A site that mixes exposed hydrophobic side chains with charged ones poses a chemical problem: a binder has to shield the greasy surface from water without burying charges that have no partner. The bacterial heat-shock protein Hsp20 presented such a site, made of a helix rich in nonpolar residues, an arginine-bearing loop and neighbouring strands.

Target sequence: MSITHDPFQGLRIFEDAVTRLMSEPRTARPWSPAVDILESENELVVKADLPDVKENDIDVQVERQTLTIRGERKFEKDENAGFHRIERSYDSFLRSFAVPSTVETEKVAAEYKNGVLTVRLPKKEAAKPRQVKIQVANGQ

The starting design was a three-helix minibinder of 64 residues: SYYRLRRLADRMYEFLKNQGKASDPEPEKSLKRMAKHLKKLFDKFPDWTSDDIFDELALLILNA

The two are predicted to dock like this:
Amino acid sequence: MSITHDPFQGLRIFEDAVTRLMSEPRTARPWSPAVDILESENELVVKADLPDVKENDIDVQVERQTLTIRGERKFEKDENAGFHRIERSYDSFLRSFAVPSTVETEKVAAEYKNGVLTVRLPKKEAAKPRQVKIQVANGQ
Amino acid sequence: SYYRLRRLADRMYEFLKNQGKASDPEPEKSLKRMAKHLKKLFDKFPDWTSDDIFDELALLILNA
Repeated sequence: MSITHDPFQGLRIFEDAVTRLMSEPRTARPWSPAVDILESENELVVKADLPDVKENDIDVQVERQTLTIRGERKFEKDENAGFHRIERSYDSFLRSFAVPSTVETEKVAAEYKNGVLTVRLPKKEAAKPRQVKIQVANGQ
Repeated sequence: SYYRLRRLADRMYEFLKNQGKASDPEPEKSLKRMAKHLKKLFDKFPDWTSDDIFDELALLILNA
């Protein structure tokens, strides 16, 4: 018998995660990086604001039509300074988005510059949009 | 609202399927039970959105 189908495995994994989150001492909302998704003729572009995050602490993954951007912003201690207010989140972060089937997932690329992560998702040749001409109606 | 809880449960179940961790094609009983758990989370985190809850649970599942 193949035991790749346990009807309760998913529920147990979910309940375990709920238990862990319910035990969190924090109540503040997690940091959710701001994201723009732009479309051109040949690609989709995702830009995520990740200021002060180290490139090695960012993970970009495309799998099963899901783009996942995750990582952590770490607090860097300044030994010669105190602080009066900390409002920035120093936490793990995750954003995920559905990736349309029009995207060529094998050609997805990312770069991180000036605190902005740019993920470029090229379209498949057959999926590129066609320009629709608009006729201007005369009269009012 | 129950509709919001159910939509989030559906979204979480689909995430689990995409991770290869759930495959039941008619998961109604599991979804109802998941919705009850999600209500507890919204009660604990009243200022959190559905996306906040989803993202934190997904992170915990991926890091497990």

All structures and binding outcomes described here were computed, and none was measured. Each variant was made from the best design so far, called the baseline, and compared with it.

## Variant 1

When Leu41→Ser and Phe54→Ser were introduced into the binder, predicted binding weakened sharply. Leu41 had rested against target Val18, Leu21 and Met22, while Phe54 had only grazed target Ser96. No reliable complex emerged. Serine was probably too small and polar to cover the patch under Leu41, though either mutation could have contributed.

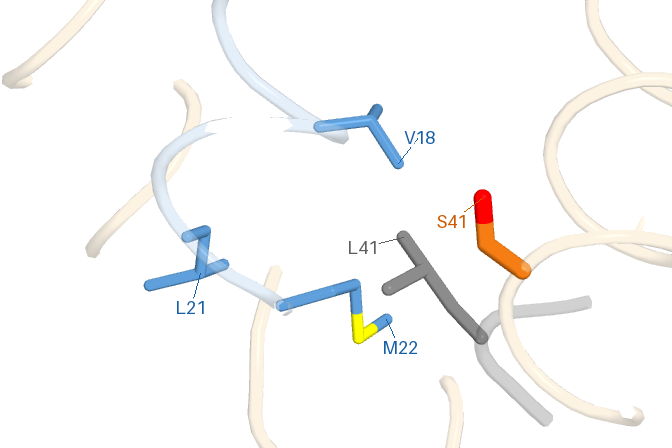
Leu41→Ser beside target Val18, Leu21 and Met22, with the old side chain gray, the new one orange and target residues blue. Throughout, dashed lines are the polar contacts of just the one model drawn; the discussion ignores those that don't recur across predictions.

## Variant 2

Once the binder took on Arg33→Lys, Phe54→Thr and Leu60→Trp, its modelled engagement was severely impaired. Arg33 had formed a salt bridge with target Glu15, and Leu60 had fitted against target Ala17, Arg20 and Leu21. Tryptophan may have crowded that space, but the variant could not be placed with enough certainty to tell.

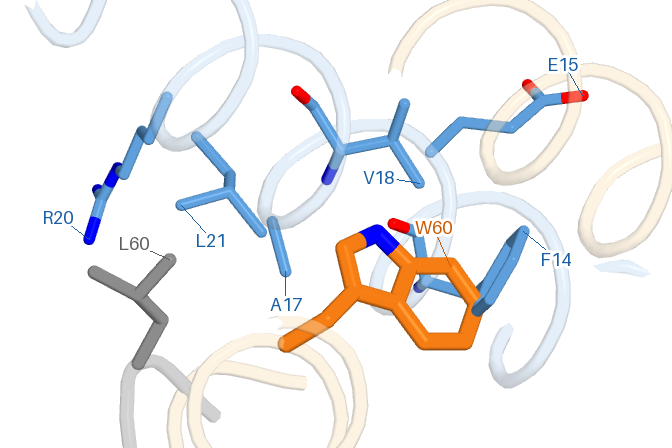
Leu60→Trp, laid onto the baseline pose, near target Ala17, Arg20 and Leu21.

## Variant 3

Ala58→Val had a large predicted consequence for complex formation: a gain. In the binder's third helix, alanine had made no lasting target contact. Valine brushed target Ser96, and binder Asp55 gained a hydrogen bond to that serine. The extra bulk may have settled the helix against the strand, although such modest changes hardly explained the size of the gain. This variant became the baseline.

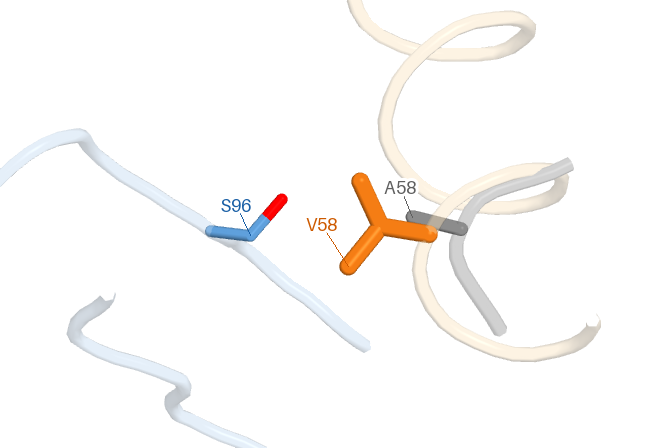
Ala58→Val beside target Ser96.

## Variant 4

Together, Leu41→Phe and Leu60→Phe pushed predicted binding far downward. Position 41 lost target Val18, while position 60 lost target Leu21 and a backbone hydrogen bond to target Arg20. Binder His37 also came away from the target helix, despite new packing elsewhere. Rigid rings apparently fitted this surface less well than branched leucines.

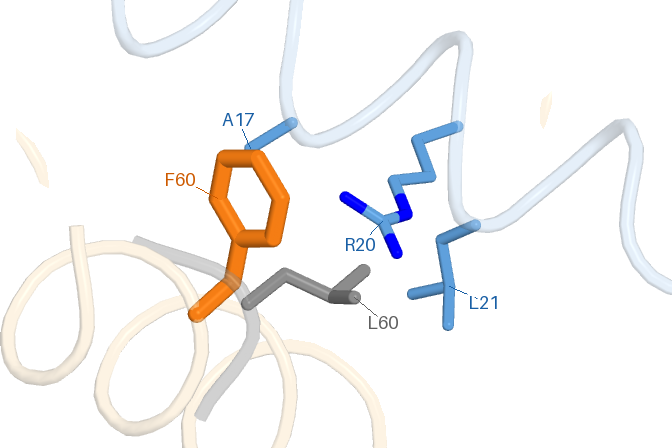
Leu60→Phe with target Ala17, Arg20 and Leu21.

## Variant 5

With Lys21→Thr, Phe45→Ile and Asp52→Thr, computed binding deteriorated greatly relative to the baseline. In the binder's loops, Lys21 had contacted target Gly10 and Ile13, and Phe45 had covered target Leu21 and Thr27. Asp52 had formed a salt bridge with target Arg29, which neutral threonine could not reproduce. Without a dependable model of the complex, the cause remained open.

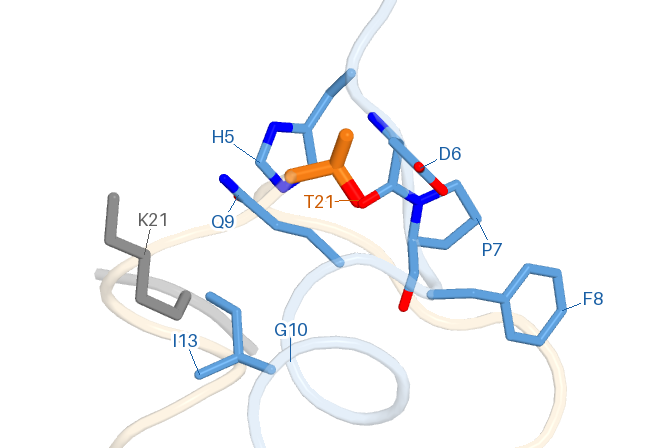
Lys21→Thr, superimposed on the baseline pose, near target Gly10 and Ile13.

## Variant 6

The binder with Trp48→Glu was predicted to underperform the baseline by a wide margin. This loop tryptophan had lain across target Leu21, Ala28, Arg29 and Pro30 and hydrogen-bonded to the backbone of target Thr27. Glutamate instead formed salt bridges with target Arg26 and Arg29, while binder Phe45 slipped off target Leu21 and Thr27. Charge pairs, which compete with water, seemed a poor substitute for a broad, well-seated ring.

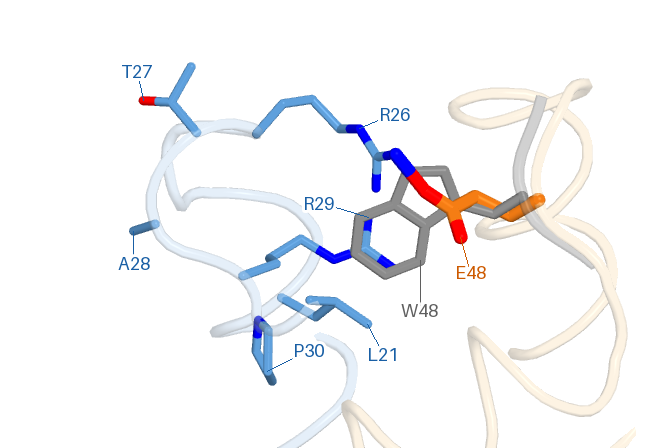
Trp48→Glu with target Leu21 and the loop from Arg26 to Pro30.

## Variant 7

Introducing Lys44→Arg, Asp55→Ala and Ile61→Val weakened predicted binding greatly. Arg44 kept the hydrogen bonds to the backbone of target Met22 and Glu24. Ala55, however, gave up the salt bridge to target Arg95 and the hydrogen bonds to target Ser96, and binder Asp51 lost its Arg95 pairing too. The shorter Val61 no longer reached target Ala17. These third-helix losses offered the likeliest explanation.

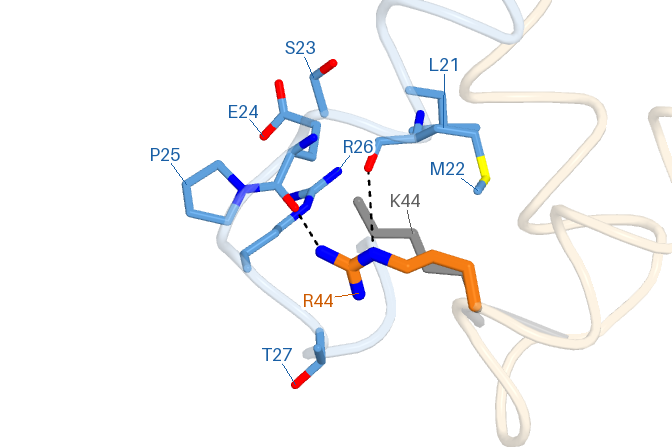
Lys44→Arg near target Met22 and Glu24.

## Variant 8

When the binder took on Phe54→Asp and Asp55→Ala, its expected engagement was badly impaired. No trustworthy bound arrangement was found. The mutations effectively moved a carboxylate back by one residue, about 100 degrees around the helix, which plausibly turned it away from target Arg95.

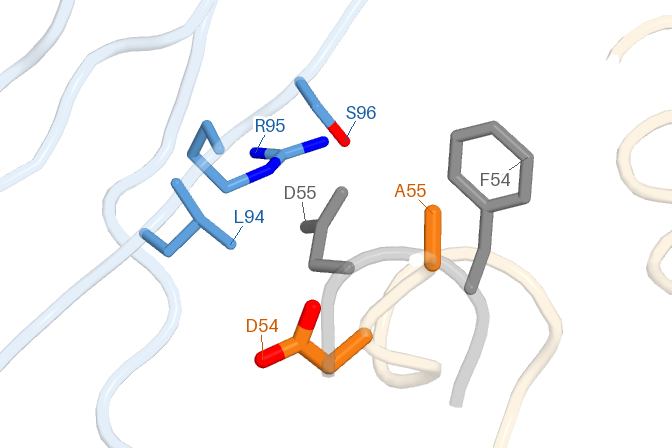
Phe54→Asp and Asp55→Ala, laid onto the baseline pose, beside target Leu94, Arg95 and Ser96.

## Variant 9

For Phe15→Thr, Asn18→Asp and Asp55→Gln, the computed consequence for complex formation was a large loss. In the first helix, Thr15 lost contact with target Thr66, while Asp18 traded target Gln65 for a salt bridge with target Arg64. Gln55 left target Arg95 and Ser96 and bonded to the backbone of target Trp31. Binder Phe45 and Trp48 also lost contacts. The new polar pairings apparently failed to compensate.

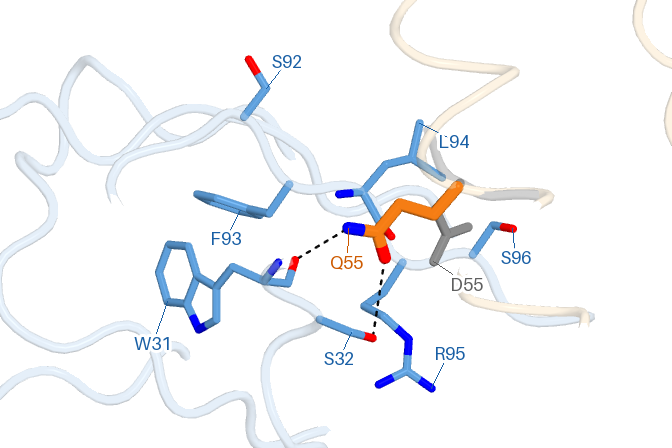
Asp55→Gln with target Trp31, Phe93, Leu94, Arg95 and Ser96.

## Variant 10

On its own, Asn18→Ser pushed predicted binding downward. Asparagine had leaned on target Gln65, which the shorter serine scarcely reached, and binder Asp55 lost a hydrogen bond to target Ser96. This suggested that a first-helix contact helped to position other parts of the interface.

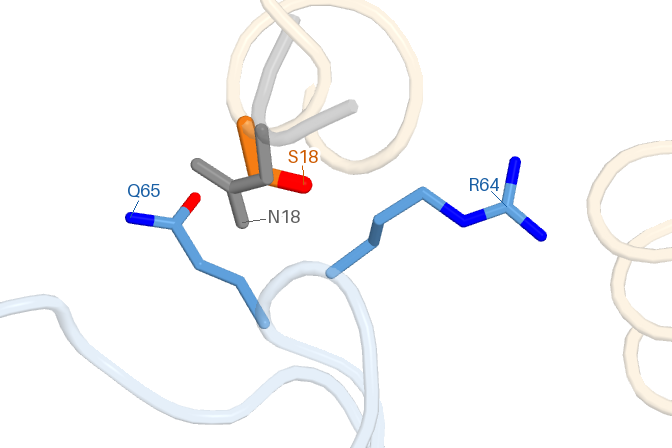
Asn18→Ser near target Arg64 and Gln65.

## Variant 11

With Arg33→Tyr, modelled binding stayed about level with the baseline. In the second helix, the salt bridge to target Glu15 became a hydrogen bond, and binder His37 lost its own hydrogen bond to that glutamate. Binder Ser30 and Met34 took over the packing against target Leu11, perhaps balancing the losses. The mutation was not kept.

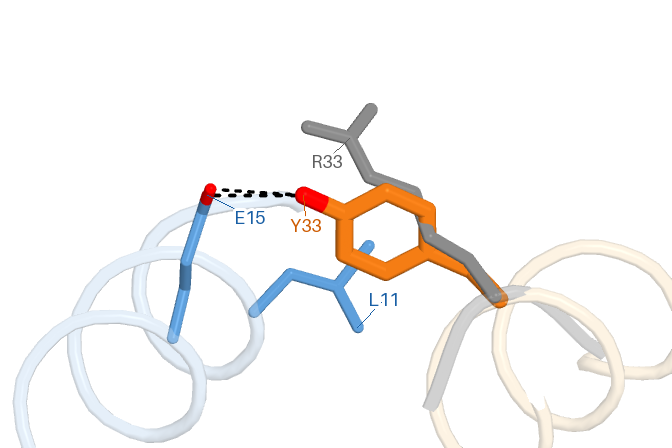
Arg33→Tyr with target Leu11 and Glu15.

## Variant 12

The binder with Lys40→Arg and Asp55→Leu fell far short of the baseline in predicted binding. Position 40 remained only lightly engaged. Leu55 merely skimmed target Ser32 and Leu94, and target Arg95 lost its salt bridges to binder positions 51 and 55. Removing the carboxylate again looked costly, though it was not tested alone.

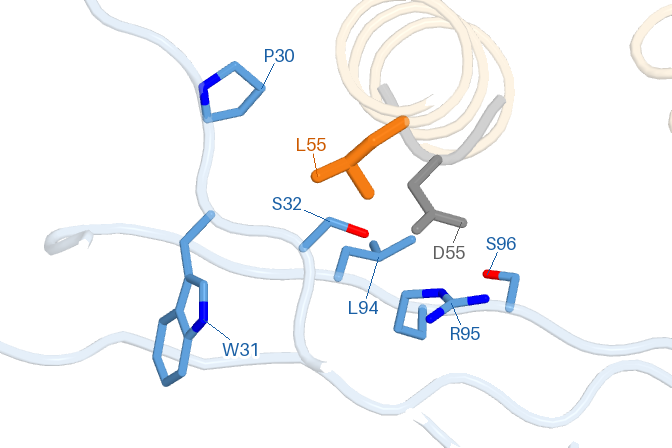
Asp55→Leu near target Ser32, Leu94, Arg95 and Ser96.

## Variant 13

When Leu38→Phe and Asp51→Gln were introduced, computed binding weakened steeply. Phe38 still met target Phe14, but neutral Gln51 lost the salt bridge to target Arg95 and found no stable replacement. The missing charge was a plausible cause, although strain from the larger ring could not be excluded.

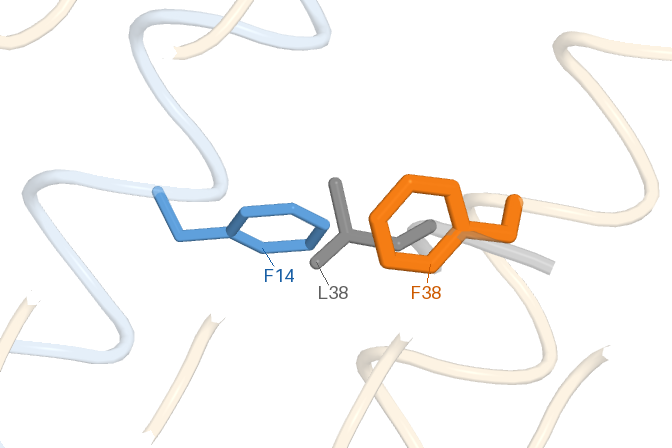
Leu38→Phe beside target Phe14.

## Variant 14

Once the binder took on Glu56→Gln and Leu59→Met, its predicted engagement was enhanced. In the third helix, Gln56 kept contact with target Leu21 and added target Pro30, while Met59 lay against target Leu94 as leucine had. A neutral amide is cheaper to bury than a carboxylate, which may have suited these nonpolar neighbours. Both mutations entered the baseline, with their contributions unresolved.

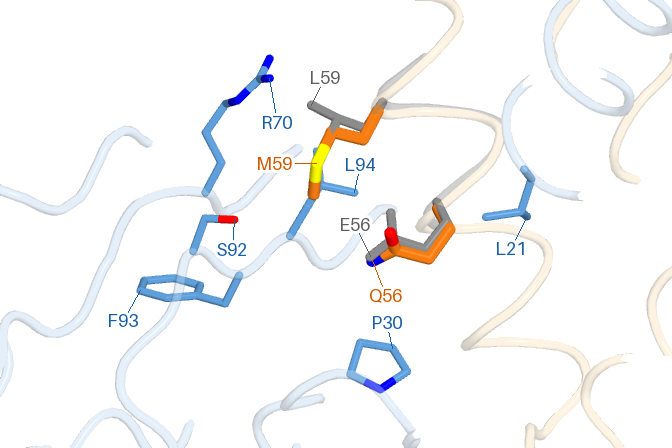
Glu56→Gln and Leu59→Met with target Leu21, Pro30 and Leu94.

## Variant 15

Glu14→Leu, Asp52→Glu and Phe54→His brought a predicted gain in complex formation. Leu14 just reached target Ala98. The longer Glu52 kept the salt bridge to target Arg29 and extended to target Ser32, while His54 sat more firmly against target Ser96. Binder Asn18, Val58 and Met59 also gained contacts, although Trp48 and Asp55 lost some hydrogen bonding. Closer packing along the target strands may have tipped the balance. All three mutations were carried forward.

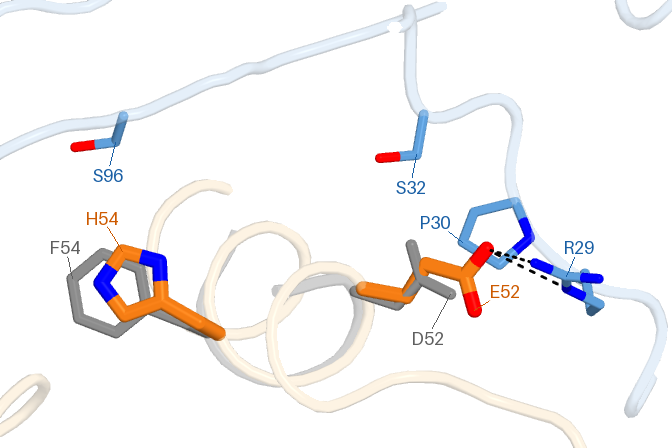
Asp52→Glu and Phe54→His with target Arg29, Pro30, Ser32 and Ser96.

## Variant 16

Overall, Lys21→Tyr, Val58→Ala and Met59→Arg moved predicted binding little either way. Tyr21 exchanged a backbone hydrogen bond to target Gly10 for packing against target Gln9 and Gly10. Ala58 loosened its contact with target Leu94 and Ser96. Arg59 left the strand to pair with target Glu24, close to the like charge of target Arg26. Given valine's earlier benefit, either gains offset its removal or it mattered less in this background. The baseline was retained.

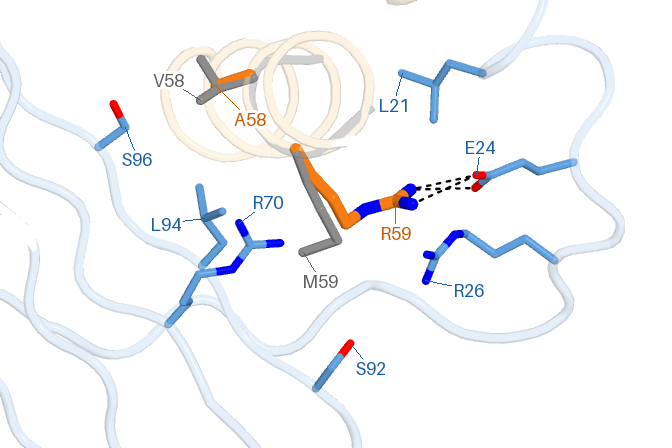
Val58→Ala and Met59→Arg near target Glu24, Arg26, Leu94 and Ser96.

## Variant 17

With His37→Lys, Leu41→Tyr and Asp51→Glu, modelled binding deteriorated sharply relative to the baseline. Glu51 preserved the salt bridge to target Arg95. Lys37 kept its packing but switched its hydrogen bond from target Glu15 to Thr19. Tyr41 lost target Val18, as phenylalanine had, and binder Lys40 and Lys44 shed contacts nearby. The pattern pointed to a poorer fit along the second helix.

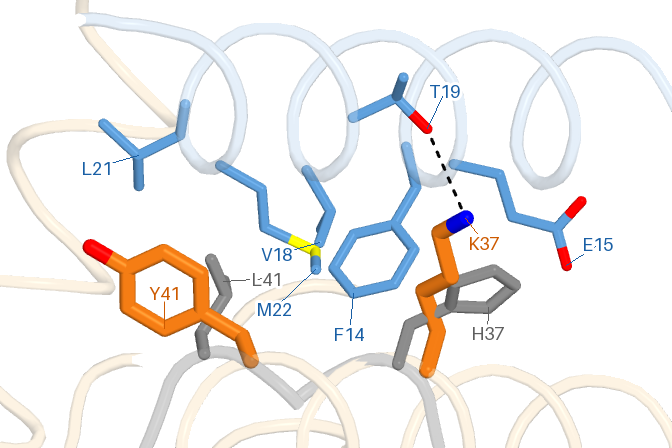
His37→Lys and Leu41→Tyr with target Glu15, Val18, Thr19, Leu21 and Met22.

## Variant 18

The binder with Tyr13→Phe, Glu52→Asp and Met59→Leu roughly matched the baseline in predicted binding. Position 13 made no persistent target contact in either form. Asp52 still paired with target Arg29 and Leu59 still covered target Leu94, though target Ser32 and Phe93 slipped out of their reach. Keeping the main partners was apparently enough. These mutations were not adopted.

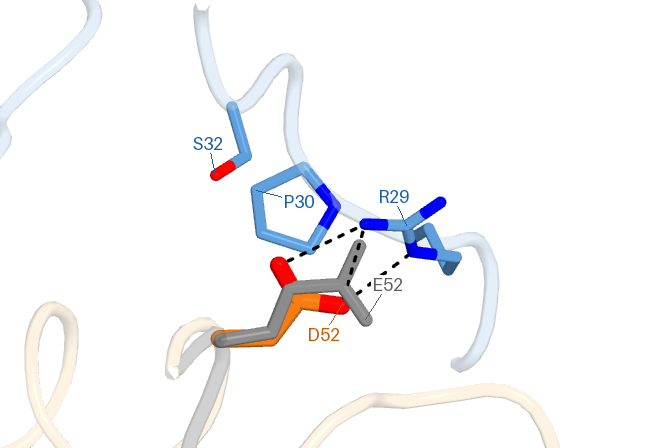
Glu52→Asp with target Arg29, Pro30 and Ser32.

## The resulting design

Variant 15 was the best overall and was predicted to bind far better than the starting design, with a confidently modelled interface. It carried Glu14→Leu, Asp52→Glu, Phe54→His, Glu56→Gln, Ala58→Val and Leu59→Met.

Final sequence: SYYRLRRLADRMYLFLKNQGKASDPEPEKSLKRMAKHLKKLFDKFPDWTSDEIHDQLVMLILNA

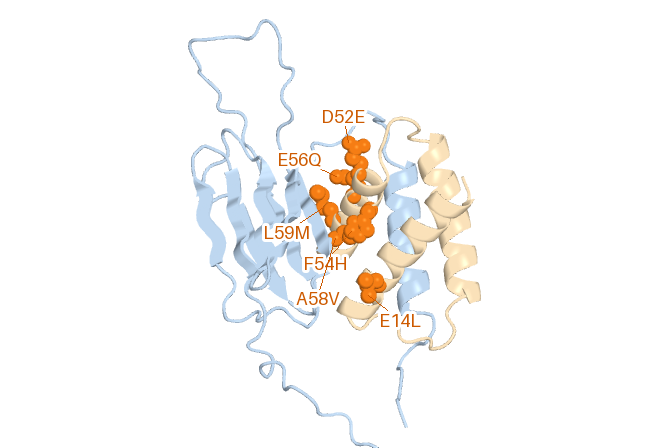
The whole final complex, with the target pale blue, the binder pale orange and side chains that differ from the start as orange spheres.

## What the target wanted from a binder

The predictions favored branched nonpolar side chains against the target helix, where binder Leu41, Leu57, Leu60 and Ile61 covered the face from target Ile13 to Met22. At the adjoining loop they favored tryptophan at binder position 48, whose replacement by glutamate was very costly on its own.

Around this core, they favored acidic residues at binder positions 51 and 55, facing target Arg95, and either aspartate or glutamate at 52, facing target Arg29. Valine at 58 gave the only gain traced to a single mutation, while Gln56 and His54 belonged to favorable combinations. Asparagine was preferred to serine at 18, and positions 33 and 59 tolerated some variety.

The changes to avoid were serine at binder position 41, aromatic rings at 41 or 60, and removal of the acids facing the target's arginines, although these warnings all came from combined mutations. New salt bridges did not rescue predicted binding in the variants that gave up close packing at positions 15 or 48.